# Tuning a helical minibinder against a MIP18 family-like protein

The target was a MIP18 family-like domain-containing protein from Bacteria candidate phyla. Its binding site consisted mostly of loops, with a few helical residues, and mixed polar groups with a methionine-rich hydrophobic surface.

Target sequence: MRTEEEVIEILQMIIDPEVAMDIWTLGLVRKINIIDEKNICFVITYTSQMCPAGPAIQEAIRNEMLNIGFEHATIEVTFDPPWTMPEALKTMMGL

Starting binder, 89 residues: MREENVKLVKKIEEIFEENKGKFSDEVKERVEVLLENYEDYSVEELALNVLLIAYNYRKQAKKNGESGEDVEALEKLEEAAREILKEMQ

Folding the sequences together gives this model.
Amino acid sequence: MRTEEEVIEILQMIIDPEVAMDIWTLGLVRKINIIDEKNICFVITYTSQMCPAGPAIQEAIRNEMLNIGFEHATIEVTFDPPWTMPEALKTMMGL
Amino acid sequence: MREENVKLVKKIEEIFEENKGKFSDEVKERVEVLLENYEDYSVEELALNVLLIAYNYRKQAKKNGESGEDVEALEKLEEAAREILKEMQ
């Protein structure tokens, strides 16, 4: 069965094309739930509610999960709470 | 959108337009979408996205050994977005 660490490494390779940064460093992934060898669920968000890249990000997540052996990857998108920049990223940005 | 928010967005827009010829096509496209649709974003959302774009493309340009003009233009855009965000804190 895949580990959360293996999944995170893959998420670090998925780029949000609107801001050119990986979805993990951006803090877009709120929850990873590896249910079993074939089923995984995610809770994600975006940097704004009007993210035109949203469908592309979801498709990239699904494709990568299938590539590593999952049969079903379910994605929930939420803005409650709204996205906030992770503290590590704020420091990097000089905020 | 309140008038204060429009004024802050105009600051980003002015810097973008003054330096538009120095940005890559990718940067221009992404920032133009944000500015053309600014009413669909809060000022904070707009500034955060501009900051992220400017920061990441500046890092990429430096890695690729690109000209100082594009790096300087991205730095100006990054600084403007950062100033807006700090004023909102």

All structures and binding changes described here were predicted by computation, not observed in experiments. Each variant was built on and compared with the best design so far, called the reference. Mutations always refer to the binder.

## 1. p.Asn49His/p.Asn56Val

In the binder's third helix, Asn49 hydrogen-bonded to target Thr47, while Asn56 bonded to the target's Val19 backbone and lay against its Ala20 and Met21. The pair was predicted to boost binding and became the reference.

His49 kept the Thr47 bond, added one to target Glu18, and packed against both residues and Val19. Val56 retained only the packing, and binder Tyr41 switched its hydrogen bond from the target's Met50 backbone to Glu18. The ring's wider reach and valine's nonpolar surface may both have helped.

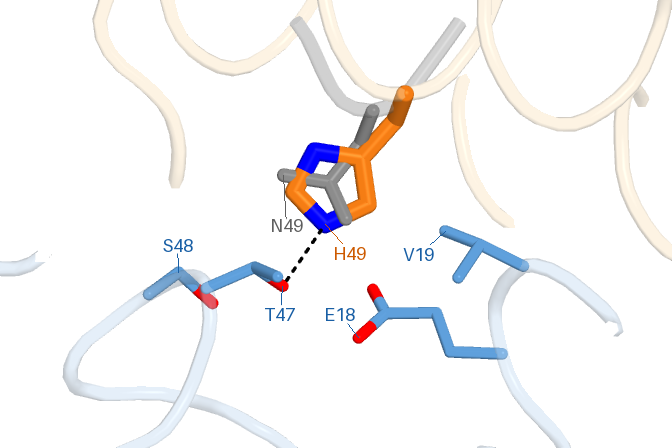
The p.Asn49His mutation beside target Glu18, Val19, Thr47 and Ser48, with the old side chain gray, the new one orange and target residues blue. The close-ups each come from a single predicted structure, whose polar contacts are dashed; the text goes by what most predictions agree on, which may be fewer bonds.

## 2. p.Tyr41Phe/p.Leu48Asp

Binder loop residue Tyr41 bonded to target Glu18 and touched Ser48; Leu48, in helix 3, rested on target Trp83. The predicted effect was strongly negative.

No reliable binding arrangement emerged. Losing the tyrosine hydroxyl or placing a charge against tryptophan could each have been responsible.

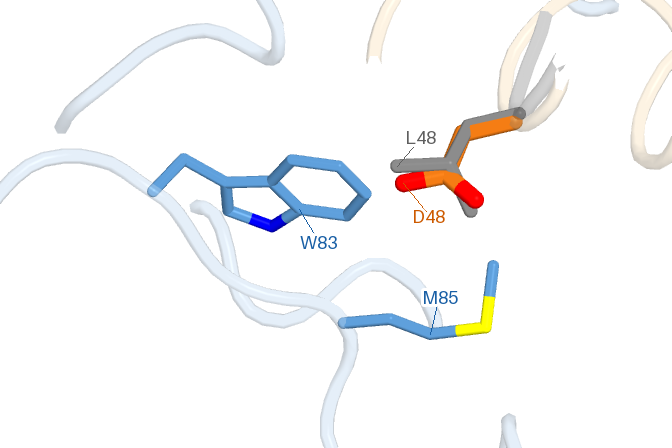
The p.Leu48Asp mutation, overlaid on the earlier design's pose, near target Trp83 and Met85.

## 3. p.Arg30Asn/p.Asp40Asn/p.Leu52Asn

In helix 2, Arg30 bonded to the target's Pro17 backbone and Asp40 grazed its Met50. Leu52, in helix 3, nestled among target Val19, Met21, Leu26 and Met85. The combination was predicted to destabilize the complex severely.

The binder could not be placed with confidence. A polar amide in that hydrophobic pocket was a plausible cause, though it was not tested alone.

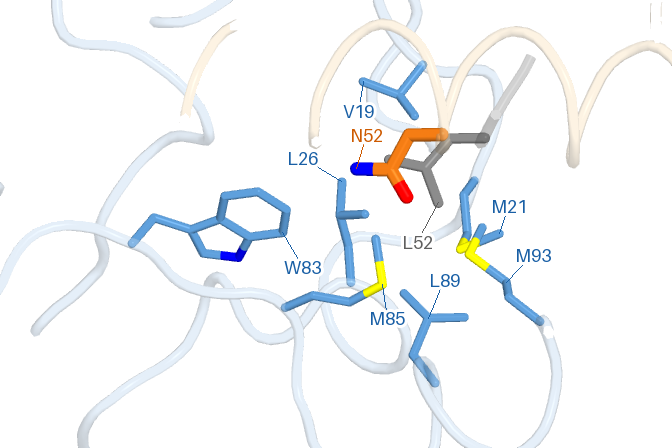
The p.Leu52Asn mutation with target Val19, Met21, Leu26 and Met85.

## 4. p.Leu52Met/p.Ile53Gln

Leu52 occupied the same pocket, and neighboring Ile53 leaned on target Val19. Replacing both was computed to be unfavorable.

Gln53 bonded to the target's Glu18 backbone, but Met52 missed target Leu26, and binder His49 and Tyr57 lost packing. The new bond apparently did not repay the looser fit.

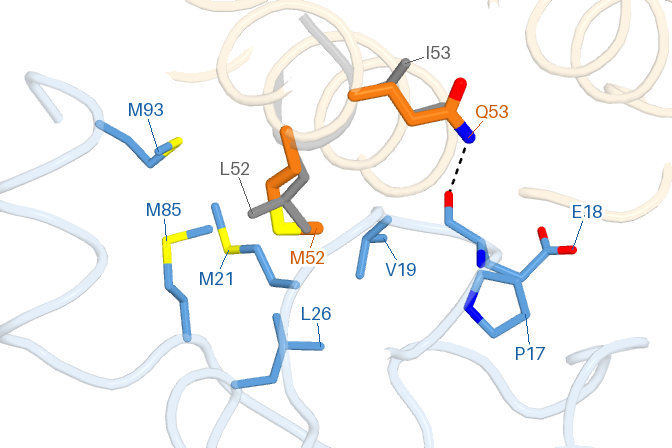
The p.Leu52Met/p.Ile53Gln mutations among target Glu18, Val19, Met21, Leu26 and Met85.

## 5. p.Arg82Lys

From helix 4, Arg82 donated a hydrogen bond to the target's Met93 backbone. The predicted effect was neutral, so the reference stayed.

Lys82 preserved the bond and touched target Leu95, while binder Leu85 lost its contact there. Either long, basic donor seemed adequate.

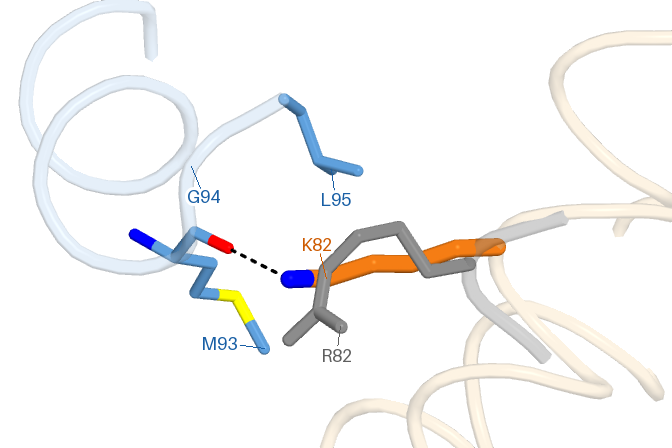
The p.Arg82Lys mutation beside target Met93, Gly94 and Leu95.

## 6. p.Leu48Asn

Leu48 packed against target Trp83. This single mutation was predicted to boost binding greatly and was carried forward.

Asn48 still touched Trp83, and binder Leu52 now reached target Leu89. A compact, neutral side chain may have let the helix settle more closely, although the contacts hardly explained so large a gain. The result also suggested that polarity alone had not been the trouble with Asp48 in variant 2.

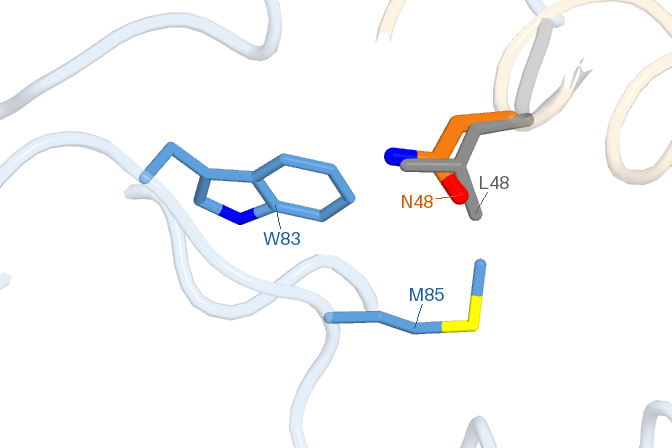
The p.Leu48Asn mutation next to target Trp83 and Met85.

## 7. p.Ile53Leu

Ile53 lay against target Val19. Exchanging it for its isomer was predicted to diminish binding.

Leu53 touched the same residue, so the contacts offered no explanation; isoleucine's shape may simply have fitted better.

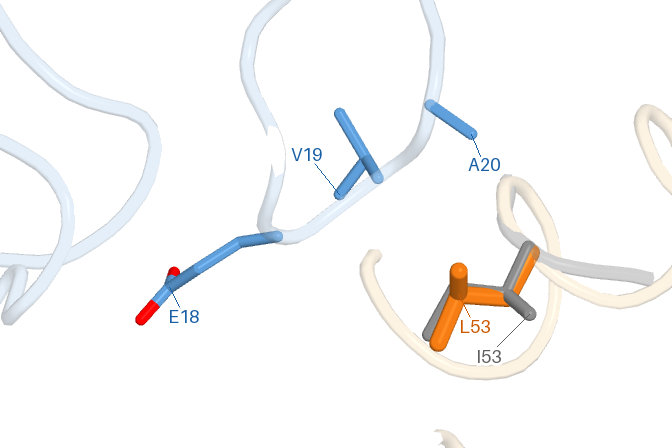
The p.Ile53Leu mutation near target Glu18, Val19 and Ala20.

## 8. p.Arg30Gln/p.Leu51Ile

Arg30 bonded to the target's Pro17 backbone, while Leu51, in helix 3, contacted target Met93 and Leu95. The pair was computed to be highly unfavorable.

Gln30 maintained the bond, but Ile51 no longer reached Leu95. Binder Arg82 lost its hold on target Met93 and Gly94, and Leu52 parted from target Leu89. Branching nearer the backbone at position 51 may have loosened this end of the interface, though Gln30 could have contributed.

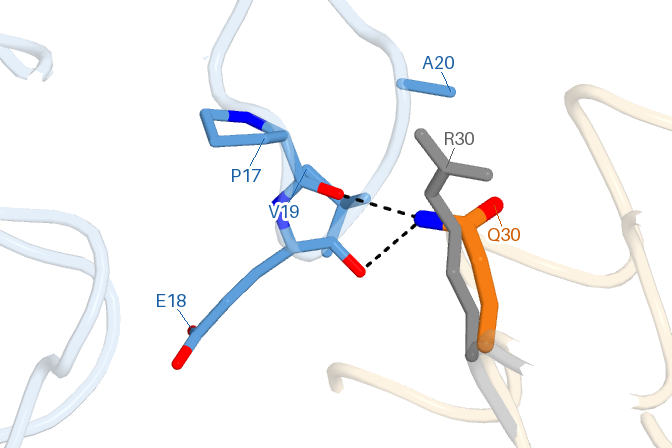
The p.Arg30Gln mutation beside target Pro17, Glu18, Val19 and Ala20.

## 9. p.Arg30Leu/p.Leu34His/p.Glu78Met

Arg30 held the target's Pro17 backbone, Leu34 in the same helix brushed target Glu18, and Glu78 in helix 4 had no persistent target contact. Together the mutations were predicted to stabilize the complex, giving a new reference.

The Pro17 bond disappeared, but Leu30, His34 and Tyr41 all packed around target Glu18. Met78 made no lasting contact. Enclosing the glutamate may have outweighed the lost bond, but no single mutation could be credited.

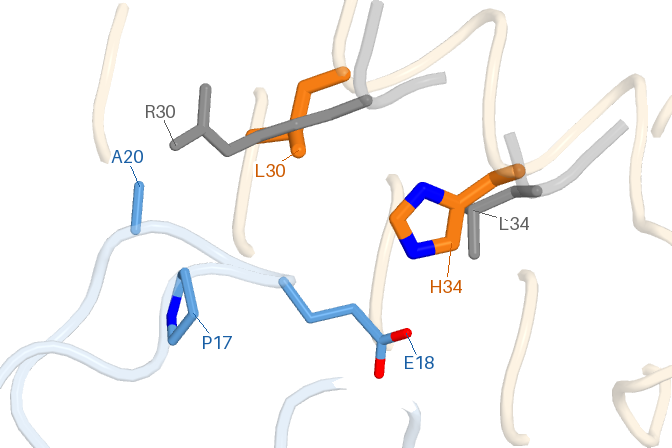
The p.Arg30Leu/p.Leu34His mutations around target Pro17, Glu18 and Ala20.

## 10. p.Asp40Lys/p.Val71Ile

Asp40 only skimmed target Met50, and Val71, in helix 4, lacked regular contact with the target. Predicted binding was essentially unchanged, and the reference was retained.

Both replacements remained equally peripheral, which probably explained why even a charge reversal mattered little.

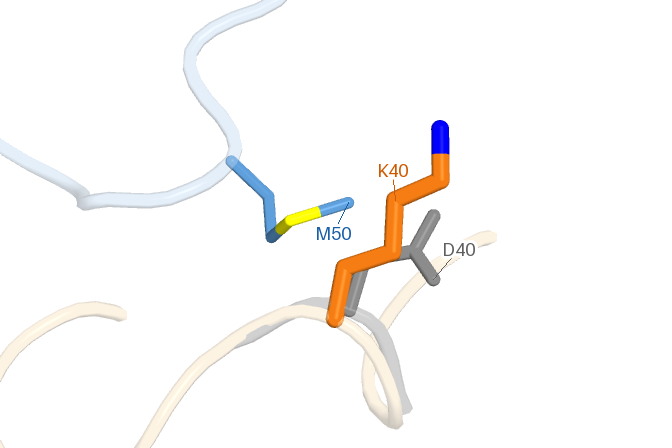
The p.Asp40Lys mutation near target Met50.

## 11. p.Tyr55Phe/p.Val56Ser

In helix 3, Tyr55 lay against target Met21, Met92 and Met93, while Val56 covered target Ala20 and Met21. The predicted effect was negative.

Phe55 kept all three methionines. Ser56 bonded to the target's Val19 and Ala20 backbone but lost Met21, and binder Tyr41 released target Glu18 and Ser48. Trading nonpolar cover for hydrogen bonds appeared a poor exchange.

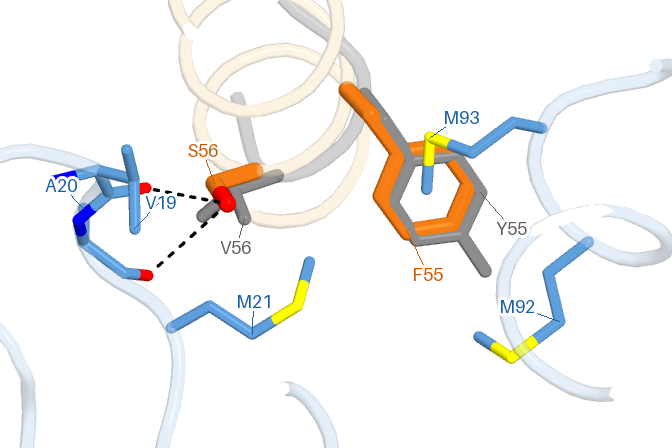
The p.Tyr55Phe/p.Val56Ser mutations with target Val19, Ala20, Met21, Met92 and Met93.

## 12. p.Tyr38Ala/p.Tyr55Phe

Tyr38, in helix 2, had no consistent target partner, whereas Tyr55 sat among the target's three methionines. This pairing was computed to be favorable and became the reference.

Ala38 stayed clear of the target and Phe55 kept the same partners, so contacts did not explain the gain. A ring without a hydroxyl may have suited the methionines, or Ala38 may have acted indirectly. The result pointed to Ser56 as the likelier liability in variant 11.

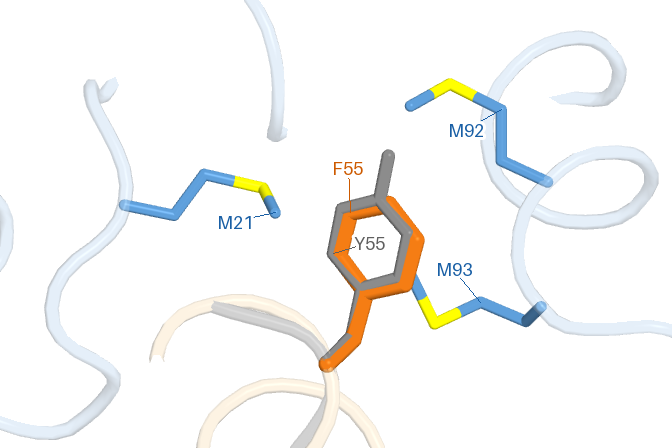
The p.Tyr55Phe mutation among target Met21, Met92 and Met93.

## 13. p.His49Met/p.Ile53Val/p.Val56Ser

His49 bonded to target Thr47 and packed against it, Glu18 and Val19. Ile53 touched target Val19, and Val56 touched Ala20 and Met21. The trio was predicted to diminish binding sharply.

Met49 only grazed Val19, Val53 kept its partner, and Ser56 again swapped Met21 for backbone bonds. Binder Tyr41 left target Glu18, and Glu45 lost a bond to the target's Gln49 backbone. The polar network had probably unraveled without histidine, compounding the lost packing.

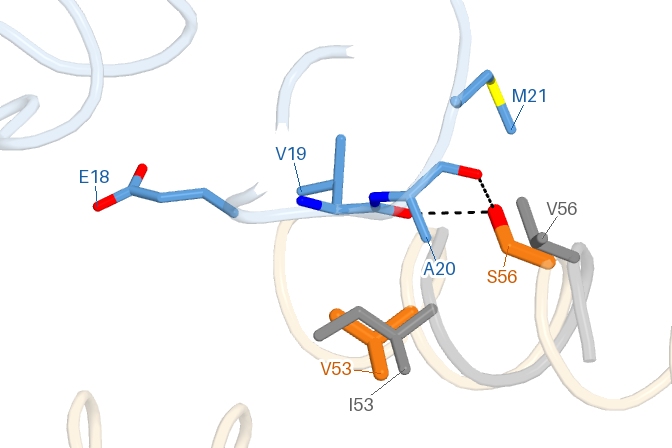
The p.Ile53Val/p.Val56Ser mutations beside target Glu18, Val19, Ala20 and Met21.

## 14. p.Leu51Phe

Leu51 spanned target Met93 and Leu95. The mutation was computed to be about neutral and was not kept.

Phe51 reached both residues. Binder Arg82 moved its bond from the target's Met93 backbone to Gly94, and Leu52 lost target Leu89. Similar shifts had accompanied variant 8, suggesting that retaining Leu95 or rebonding Arg82 helped avoid a penalty here.

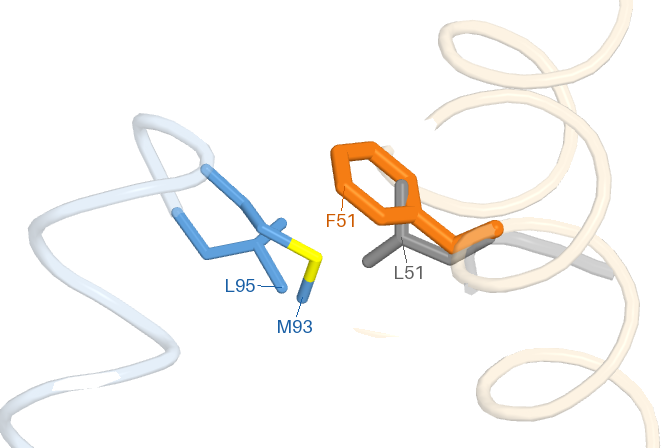
The p.Leu51Phe mutation against target Met93 and Leu95.

## 15. p.Tyr41Phe/p.Leu52Phe/p.Ile53Val

Tyr41 bonded to target Glu18 and touched Ser48. Leu52 contacted target Val19, Met21, Leu26, Met85, Leu89 and Met93, while Ile53 rested on Val19. The set was predicted to destabilize the complex markedly.

Phe41 shifted to target Met50, Phe52 exchanged Met21 for Trp83, and Val53 made only faint contact. Binder Asn48 lost target Trp83, and His49 and Glu45 lost hydrogen bonds. The bulky pocket residue may have displaced the helix, while the missing hydroxyl removed an anchor.

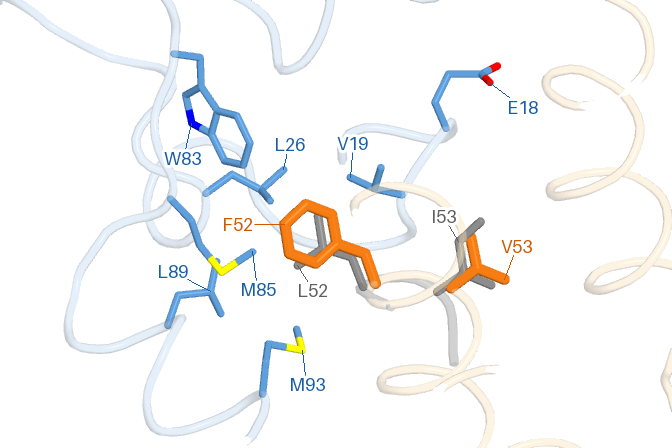
The p.Leu52Phe/p.Ile53Val mutations with target Val19, Leu26, Trp83, Met85, Leu89 and Met93.

## 16. p.Leu30His/p.His49Tyr

Leu30 and His49 both packed against target Glu18, with His49 also touching Val19 and bonding to Thr47. The predicted effect was heavily negative.

His30 bonded to the target's Pro17 backbone, and Tyr49 kept the Thr47 bond while reaching Ser48. However, both left Glu18, as did binder Tyr41. Uncovering that glutamate probably cost more than the new contacts returned.

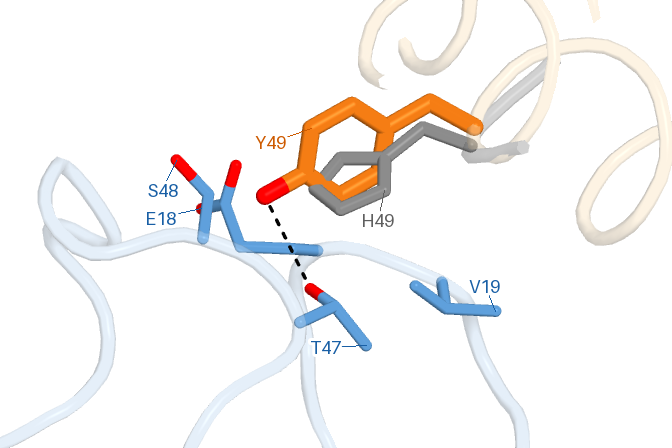
The p.His49Tyr mutation near target Glu18, Val19, Thr47 and Ser48.

## The resulting design and the target's preferences

Variant 12 was the best overall, with a confidently modelled interface and far better predicted binding than the start. It carried p.Arg30Leu/p.Leu34His/p.Tyr38Ala/p.Leu48Asn/p.Asn49His/p.Tyr55Phe/p.Asn56Val/p.Glu78Met.

Final sequence: MREENVKLVKKIEEIFEENKGKFSDEVKELVEVHLENAEDYSVEELANHVLLIAFVYRKQAKKNGESGEDVEALEKLMEAAREILKEMQ

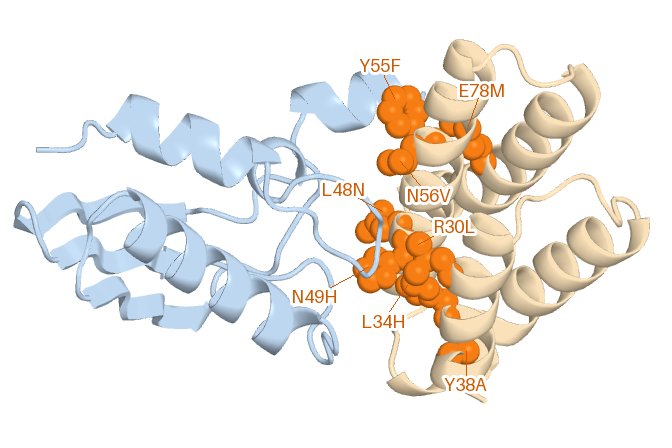
The whole final complex, with the target pale blue, the binder pale orange and side chains that differ from the start as orange spheres.

The predictions favored a closely fitted hydrophobic face on binder helix 3: Leu52 in the target's pocket, Ile53 on its Val19, Phe55 among its methionines, Val56 over its Ala20 and Met21, and leucine or phenylalanine at 51 reaching its Leu95. Beside target Trp83, small, neutral Asn48 gave the clearest individual gain.

At the polar edge, they favored surrounding target Glu18 with binder Leu30, His34, Tyr41 and His49, with Tyr41 bonding to Glu18 and His49 to target Thr47. Arginine or lysine at binder position 82 served the target's Met93 backbone, while positions 40 and 71 appeared tolerant.

The predictions argued against leucine at 53 and, on evidence from combined mutations, against charge at 48, isoleucine at 51, serine at 56, or replacing Tyr41, His49 or Leu52. Extra backbone hydrogen bonds repeatedly failed to compensate for lost packing.